Biochemist: Which surface does the antibody cover on this archaeal target, an ArnR1-like winged helix-turn-helix protein from Thermoprotei?

The target sequence is: MVSLMLDDTSYLLLVTLKCYGRPMERLSLHRHLYRILERTGLKLDLKFYGKPPFSPQVEEKVEELVNKGLLKKLYMVGPLYTELYREYVRLTEKGREVLDSIAPKGFEKEIEQYFEEVKAKGKGERVEHSVQH

The starting antibody Fv is: VH: QVQLVQSGAEVKKPGASVKVSCKASGYTFTTYNINWMRQAPGQGLEWMGWITHYGGETTYADKFQGRVTFTLDTSISTAYMELSRLRSDDTAVYYCAREPNNYLEQYFAYWGQGTLVTVSS VL: DVVMTQSPLSLPVTLGQPASISCRSSQSLELAGLPDLLHWYLQKPGQSPQLLIYLASKRASGVPDRFSGSGSGTDFTLKISRVEAEDVGVYYCMQYFHRRVTFGQGTKLEIK

Predicted complex (target, then binder):
Amino acid sequence: MVSLMLDDTSYLLLVTLKCYGRPMERLSLHRHLYRILERTGLKLDLKFYGKPPFSPQVEEKVEELVNKGLLKKLYMVGPLYTELYREYVRLTEKGREVLDSIAPKGFEKEIEQYFEEVKAKGKGERVEHSVQH
Amino acid sequence: QVQLVQSGAEVKKPGASVKVSCKASGYTFTTYNINWMRQAPGQGLEWMGWITHYGGETTYADKFQGRVTFTLDTSISTAYMELSRLRSDDTAVYYCAREPNNYLEQYFAYWGQGTLVTVSS
Amino acid sequence: DVVMTQSPLSLPVTLGQPASISCRSSQSLELAGLPDLLHWYLQKPGQSPQLLIYLASKRASGVPDRFSGSGSGTDFTLKISRVEAEDVGVYYCMQYFHRRVTFGQGTKLEIK
Repeated sequence: MVSLMLDDTSYLLLVTLKCYGRPMERLSLHRHLYRILERTGLKLDLKFYGKPPFSPQVEEKVEELVNKGLLKKLYMVGPLYTELYREYVRLTEKGREVLDSIAPKGFEKEIEQYFEEVKAKGKGERVEHSVQH
Repeated sequence: QVQLVQSGAEVKKPGASVKVSCKASGYTFTTYNINWMRQAPGQGLEWMGWITHYGGETTYADKFQGRVTFTLDTSISTAYMELSRLRSDDTAVYYCAREPNNYLEQYFAYWGQGTLVTVSS
Repeated sequence: DVVMTQSPLSLPVTLGQPASISCRSSQSLELAGLPDLLHWYLQKPGQSPQLLIYLASKRASGVPDRFSGSGSGTDFTLKISRVEAEDVGVYYCMQYFHRRVTFGQGTKLEIK
């Protein structure tokens, strides 16, 4: 089989992490993607379950992108001493090069705006701090 | 099905401006890029740039930077290309083209019929 | 800027015979996980360009299977297994890499 091709879900994941600009806690990624999909109206075949939202397809895609070297997993000590390791995901330089090589589709600014709004709230929307278990 | 219908042929004098419209119909997607190309008589295709639906972000080919402006009117699904300070070598057929709905397949699936712009004294 | 070079620029062909058009880019169009953003268009006399092959090798809807595309990186080829009269026109390769588009010079296919 030739090299694996990226798809629209891959594009969304890469853009989301680029717009976030730092490592994102892996479970928080699911919640942010769920909200971004609602906000943007993007038509992707992703299923989310539970509260907070979780998607097995997002998990599969994250692993695929890590294997391709476009994302990187990080393991950090959680904010509470009862959590040994928290898994984070970040965009790699190779992943950024891929994004910069293709024309934007117009949703990048909407995702940037979403994260600016999350940052302005500062308290209730940050999944990775203080009360995570 | 997507259809792109462009405005009619224009005759202009050197130094004037022209504004070509490109109306999309059929299947309307909320986000898409429109690309503009031109083709001088007997010559090949030349890319002029693109505009995104969201935010109206534009990229212009270096040759046209400073003379061309792309705009959108989303209320009527219409893109515009305006070229200023026209010269005789701007005589060409101008095309709009639209990308497909997915995010990574960047080709021109849909083309307008072309608009002949003639620049002569 | 990525320069796309087509050869030949003029291609007279006998009906029913194969034809082959080469397109070469000045830099590799390969990037990890992306398909090659190299496409082929046919412009028939008096018409707008129409998509023929996309992503180097995929036929657009309605394109006969006598058309095929191949190649990767810097070297790409369009082949017509048996040329028909309606295949007359100018063929363009196009790259859409690094958010910018360039076309090859065009190959004019004519029947001998």

Structural biologist: It covers the target's N-terminal stretch around Met5 to Tyr11, the helix carrying Val98 and Ser101, and the loop from Ile102 to Gly106 with the start of the following helix. All structures and changes in binding here come from computation, not experiment. I label antibody residues heavy or light and number them sequentially along each chain.

Biochemist: What does heavy Tyr32Asp do in CDR-H1?

Structural biologist: Predicted binding is essentially unchanged. Neither the ring nor the acid makes lasting contact with the target. The starting design remains our reference, the best so far, against which each new design is compared.

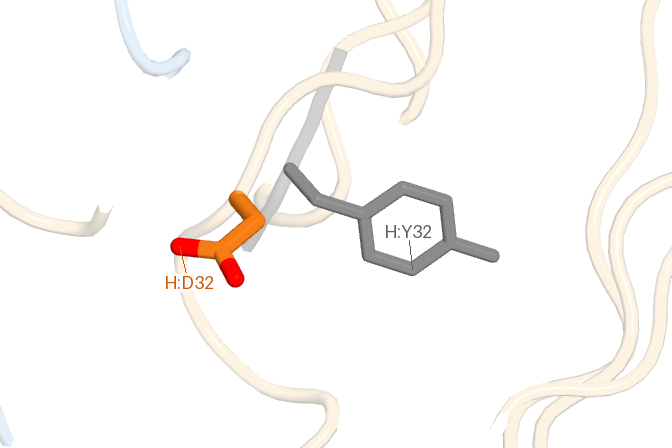
Heavy Tyr32Asp, with the old side chain gray and the new one orange; target residues, blue in other close-ups, are too distant to appear. Dashes in these pictures mark polar contacts in a single prediction; some don't hold up in repeat predictions, and the text doesn't count them.

Biochemist: And light Arg99Tyr, in CDR-L3?

Structural biologist: That is a predicted loss. Although it sits near the positive charge of target Lys18, the arginine hydrogen-bonds to the backbone of target Leu99, Asp100 and Ile102 and lies against Ala103 and Pro104. The tyrosine cannot be placed reliably, so I can only infer that it fails to match arginine's several hydrogen-bond donors.

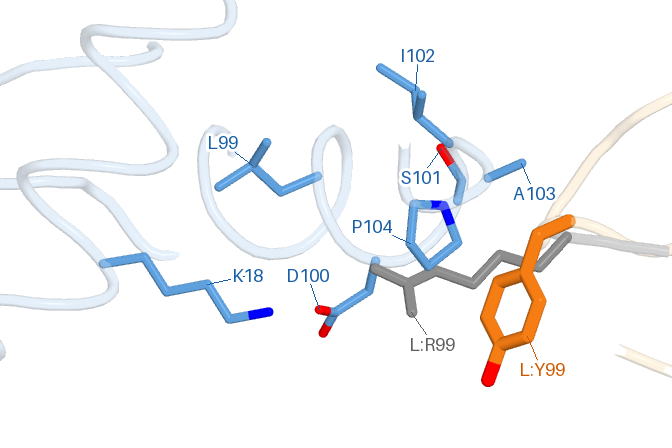
Light Arg99Tyr beside target Lys18 and Leu99 through Pro104.

Biochemist: How does light Pro35Tyr fare in CDR-L1?

Structural biologist: The modelled interface improves, and this design becomes the reference. Proline rests against target Met5, whereas tyrosine reaches Leu4. Elsewhere, heavy Asn102 gains a hydrogen bond to the backbone of target Leu6, while some packing against target Val98, Asp100 and Ala103 disappears. The benefit may therefore involve a wider resettling of the interface.

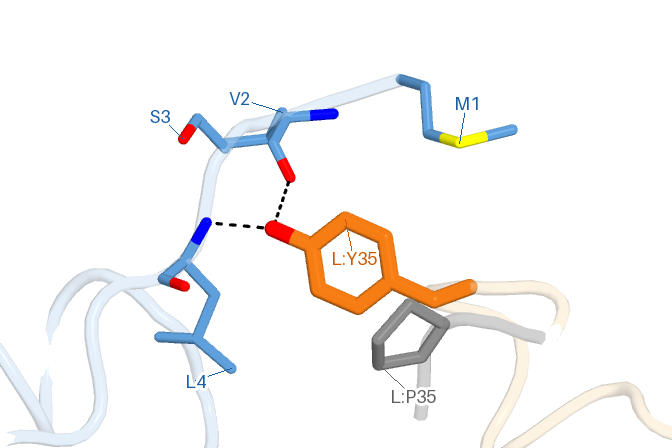
Light Pro35Tyr near target Met1 through Leu4, with the old binder laid onto the new pose.

Biochemist: What about a smaller, polar residue there, light Tyr35Asn?

Structural biologist: The prediction is about level, so tyrosine stays. Asparagine trades the ring's packing against target Leu4 for a hydrogen bond to that residue's backbone and contact with Ser3. Light Leu34 also meets target Leu4, and light Lys58 bonds to target Ser3. These additions seem to compensate for the missing ring.

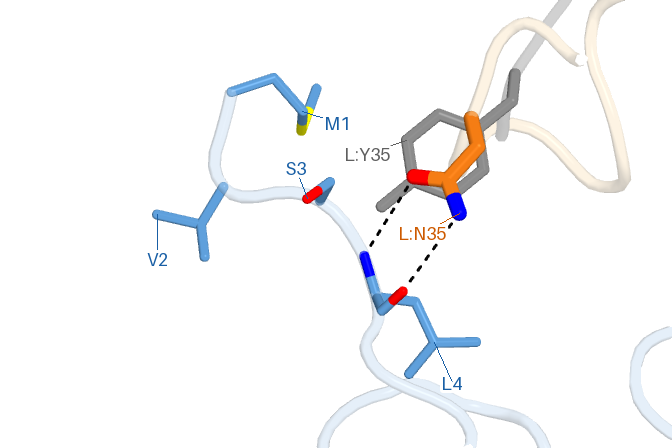
Light Tyr35Asn with target Met1 through Leu4.

Biochemist: And its acidic counterpart, light Tyr35Asp?

Structural biologist: This replacement is predicted to destabilize the complex. Aspartate keeps tyrosine's contact with target Leu4 and, like asparagine, touches Ser3 and bonds to the Leu4 backbone, so local contacts do not explain the result. The charge may be costly to shield from water. Farther away, target Ser101 loses its packing with light Phe97 but gains a backbone bond with light Arg99.

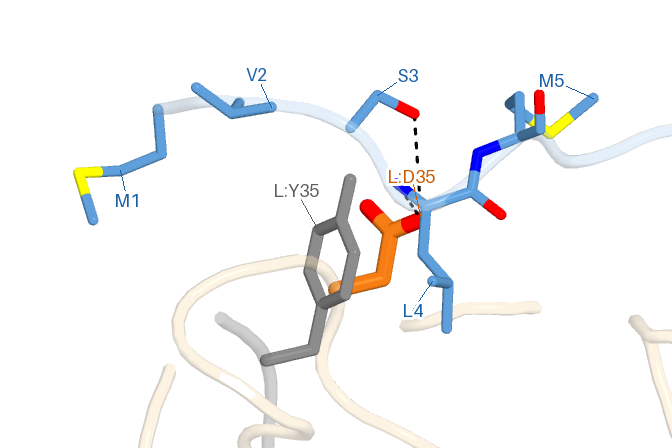
Light Tyr35Asp with target Met1 through Met5.

Biochemist: What happens with heavy Thr52Ser/light Leu34Phe, in CDR-H2 and CDR-L1?

Structural biologist: The modelled interface deteriorates sharply. Threonine lies against target Lys105 and Gly106, while serine instead bonds to the Lys105 backbone. Leucine only grazes target Leu4 and Val98, whereas phenylalanine meets Leu4, Lys68, Leu70 and Lys94. Losing the methyl group or crowding a ring among lysines could be responsible, but neither replacement is tested alone.

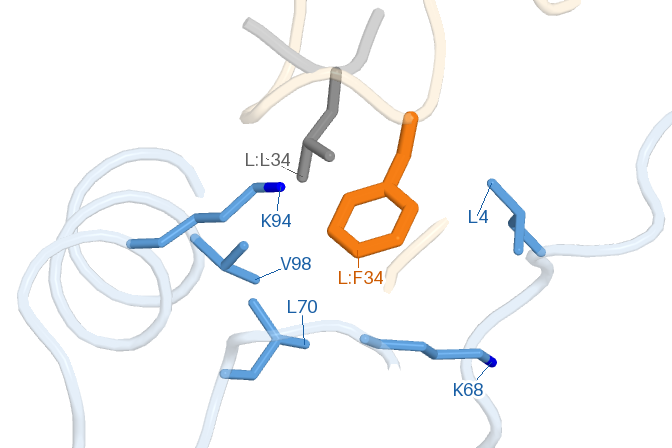
Light Leu34Phe among target Leu4, Lys68, Leu70, Lys94 and Val98.

Biochemist: And heavy Tyr54Phe/heavy Gln106Arg, in CDR-H2 and CDR-H3?

Structural biologist: Together they give a predicted loss. Phenylalanine still covers target Gly106, Phe107 and Glu110, but lacks tyrosine's hydrogen bonds to the backbones of Thr40 and Lys105. Arginine retains glutamine's contact with target Ile102 but drops its bond to the Ala103 backbone. The salt bridge between heavy Glu99 and target Lys105 also goes. These missing polar links plausibly explain the result, though I cannot divide the blame.

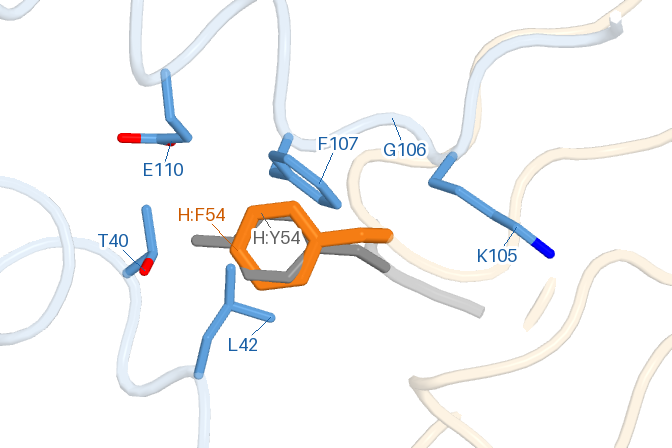
Heavy Tyr54Phe with target Thr40, Leu42, Lys105 through Phe107, and Glu110.

Biochemist: What does light Leu34Lys do by itself?

Structural biologist: It brings a large predicted loss. Leucine merely brushes target Leu4 and Val98, and the lysine's placement is too uncertain for contacts to supply an explanation. Perhaps a positive charge is unwelcome near those hydrophobic residues and target Lys94.

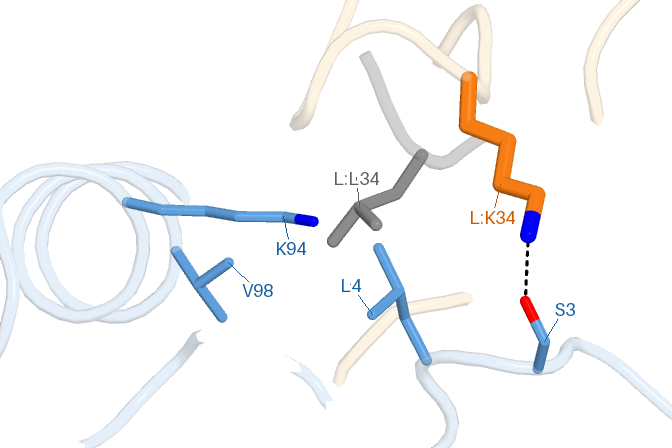
Light Leu34Lys near target Ser3, Leu4, Lys94 and Val98.

Biochemist: How about light His98Lys in CDR-L3?

Structural biologist: Computed binding holds steady, and the reference keeps histidine. Histidine has only a glancing contact with target Ser101, while lysine makes a main-chain hydrogen bond to it, which needs no particular side chain. Heavy Tyr54 also gains a bond to target Glu110, without evident overall benefit.

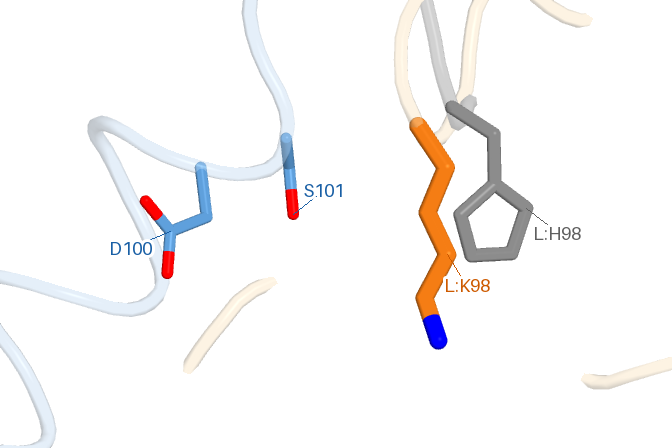
Light His98Lys beside target Asp100 and Ser101.

Biochemist: What follows from heavy Asn102Ile in CDR-H3?

Structural biologist: The modelled interface deteriorates. Asparagine hydrogen-bonds to the backbone of target Leu6, whereas isoleucine simply leans against Asp7. Exchanging a polar bond for hydrocarbon beside an acid looks unfavorable, even with an added backbone bond between light Arg99 and target Ser101.

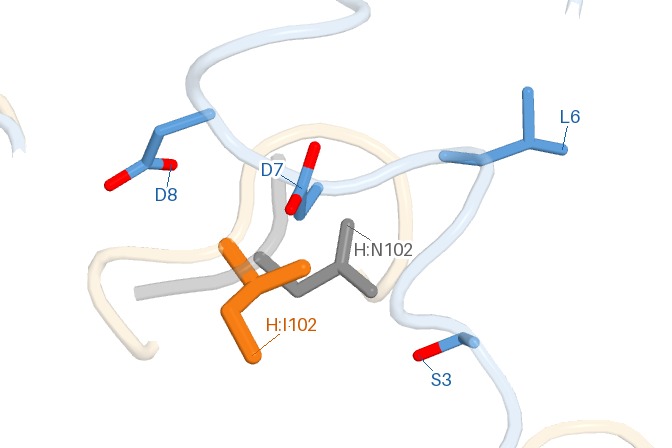
Heavy Asn102Ile near target Ser3 and Leu6 through Asp8, with the old binder laid onto the new pose.

Biochemist: And heavy Gly55Asn in CDR-H2?

Structural biologist: It is predicted to stabilize the complex and joins light Pro35Tyr in the reference. Glycine has no persistent target contact, but asparagine sits against target Gly106 and bonds to its backbone. That target glycine has no side chain to obstruct an approaching amide, and the new bond apparently outweighs light Arg99's lost packing against target Ile102.

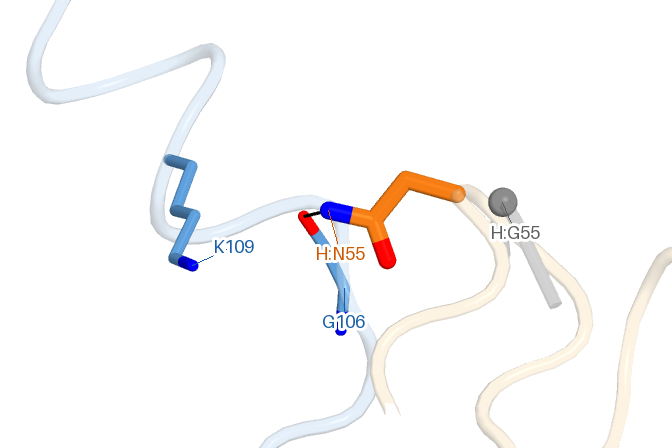
Heavy Gly55Asn with target Gly106 and Lys109.

Biochemist: What about heavy Tyr103Ser/light His98Lys, in CDR-H3 and CDR-L3?

Structural biologist: The pair yields a predicted gain, and both enter the reference. Tyrosine lies against target Asp8, Tyr11, Lys105 and Phe107, using its backbone to bond to Asp8 and Lys105. Serine engages those two charged residues through its hydroxyl instead. Light Lys98 keeps the main-chain bond to target Ser101 that histidine makes in the outgoing reference, though not its packing.

CDR-H2 also adjusts: heavy Thr52 meets target Pro104, heavy His53 touches target Lys105, and heavy Tyr54 bonds to that lysine's backbone, while heavy Trp50 leaves target Ala103. Since light His98Lys alone is neutral in an earlier reference, serine is the likelier cause.

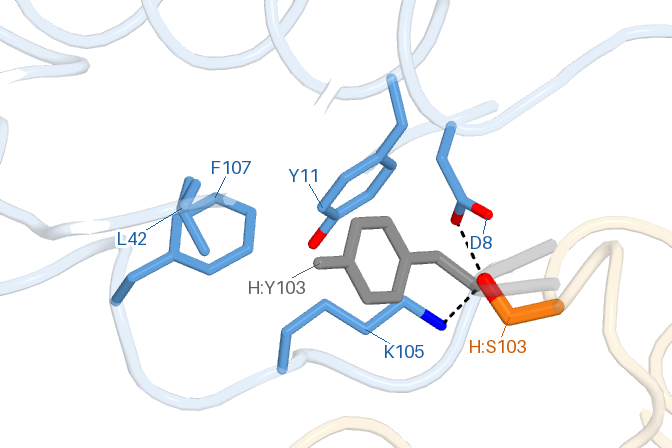
Heavy Tyr103Ser among target Asp8, Tyr11, Leu42, Lys105 and Phe107.

Biochemist: How does heavy Tyr54Arg compare?

Structural biologist: It comes out as a predicted loss. Arginine keeps the bond to the backbone of target Thr40 and forms a salt bridge with Glu110, but gives up tyrosine's packing against Thr40 and Leu42 and its backbone bond to Lys105. Heavy Thr52 and His53 lose packing too. Despite some new contacts elsewhere, a ring bearing a hydroxyl seems to suit this site better than a flexible charge.

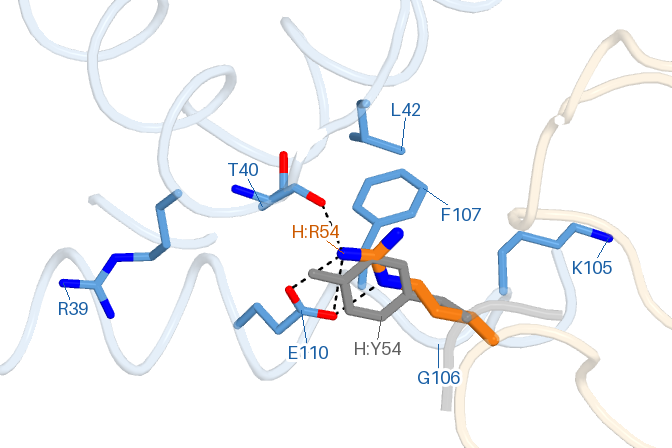
Heavy Tyr54Arg with target Arg39, Thr40, Leu42, Lys105 through Phe107, and Glu110.

Biochemist: And light Tyr35Trp?

Structural biologist: The larger ring is predicted to destabilize the complex. Tyrosine now spans target Leu4, Met5 and Leu6, while tryptophan leaves Leu4 and reaches Lys68. The recently added CDR-H2 contacts with target Pro104 and Lys105 also vanish, although others appear. The extra bulk may shift how the whole antibody sits.

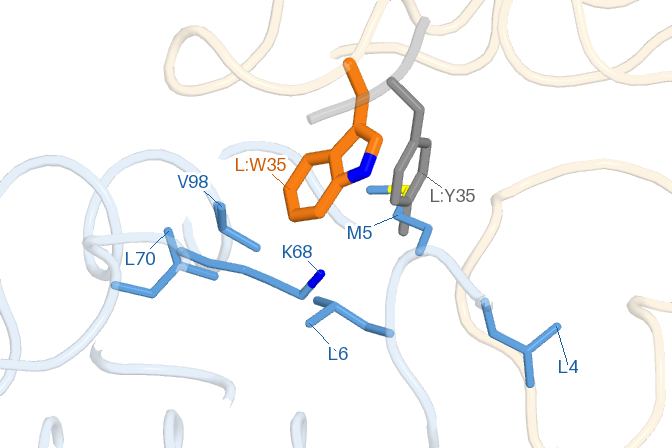
Light Tyr35Trp near target Leu4 through Leu6, Lys68, Leu70 and Val98.

Biochemist: What does heavy Ser103Asn do?

Structural biologist: The predicted loss is large. Serine's hydroxyl bonds to target Asp8 and Lys105, whereas asparagine bonds to Asp8 only through its own backbone and just rests against Lys105. The same CDR-H2 contacts disappear, despite new packing by heavy Thr31 and Trp50. Being polar is apparently insufficient: neither asparagine nor tyrosine reproduces the bonds of serine's short side chain.

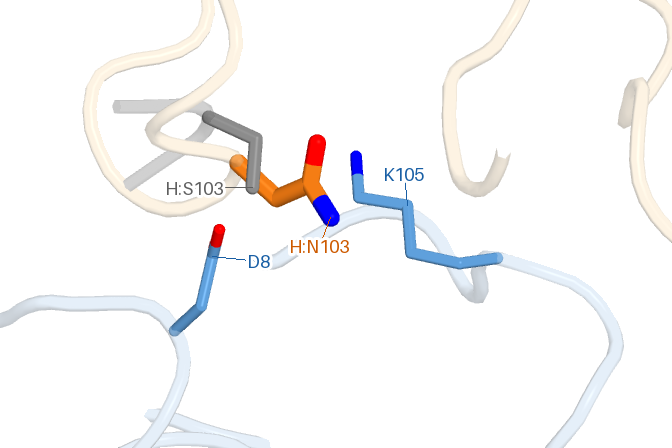
Heavy Ser103Asn with target Asp8 and Lys105.

Biochemist: Which design is best overall?

Structural biologist: The one carrying heavy Gly55Asn/heavy Tyr103Ser/light Pro35Tyr/light His98Lys. It shows a large predicted gain over the start, and its interface is modelled with confidence.

Its sequence is: VH: QVQLVQSGAEVKKPGASVKVSCKASGYTFTTYNINWMRQAPGQGLEWMGWITHYNGETTYADKFQGRVTFTLDTSISTAYMELSRLRSDDTAVYYCAREPNNSLEQYFAYWGQGTLVTVSS VL: DVVMTQSPLSLPVTLGQPASISCRSSQSLELAGLYDLLHWYLQKPGQSPQLLIYLASKRASGVPDRFSGSGSGTDFTLKISRVEAEDVGVYYCMQYFKRRVTFGQGTKLEIK

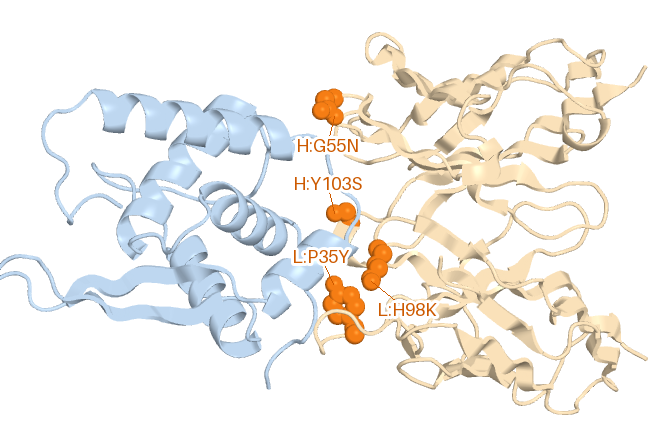
The final complex, with the target pale blue, the binder pale orange and side chains that differ from the start as orange spheres.

Biochemist: So what does this target want from a binder?

Structural biologist: The predictions favor hydrogen bonds to its exposed backbone, supported by well-fitted packing. Around the target loop from Ile102 to Gly106, that means arginine at light 99, tyrosine at heavy 54 and asparagine at heavy 55. Heavy Glu99's salt bridge and heavy Gln106's hydrogen bond also hold this loop, though neither is tested alone. Toward the target's N-terminus, they favor an amide at heavy 102, a small hydroxyl at heavy 103 linking target Asp8 and Lys105, and tyrosine or asparagine at light 35. Light 98 accepts histidine or lysine.

They argue against aspartate or tryptophan at light 35, lysine in place of light Leu34, tyrosine at light 99, arginine at heavy 54, isoleucine at heavy 102 and asparagine at heavy 103. On this modelled surface, extra bulk or a new salt bridge is a poor trade when it disturbs existing hydrogen bonds.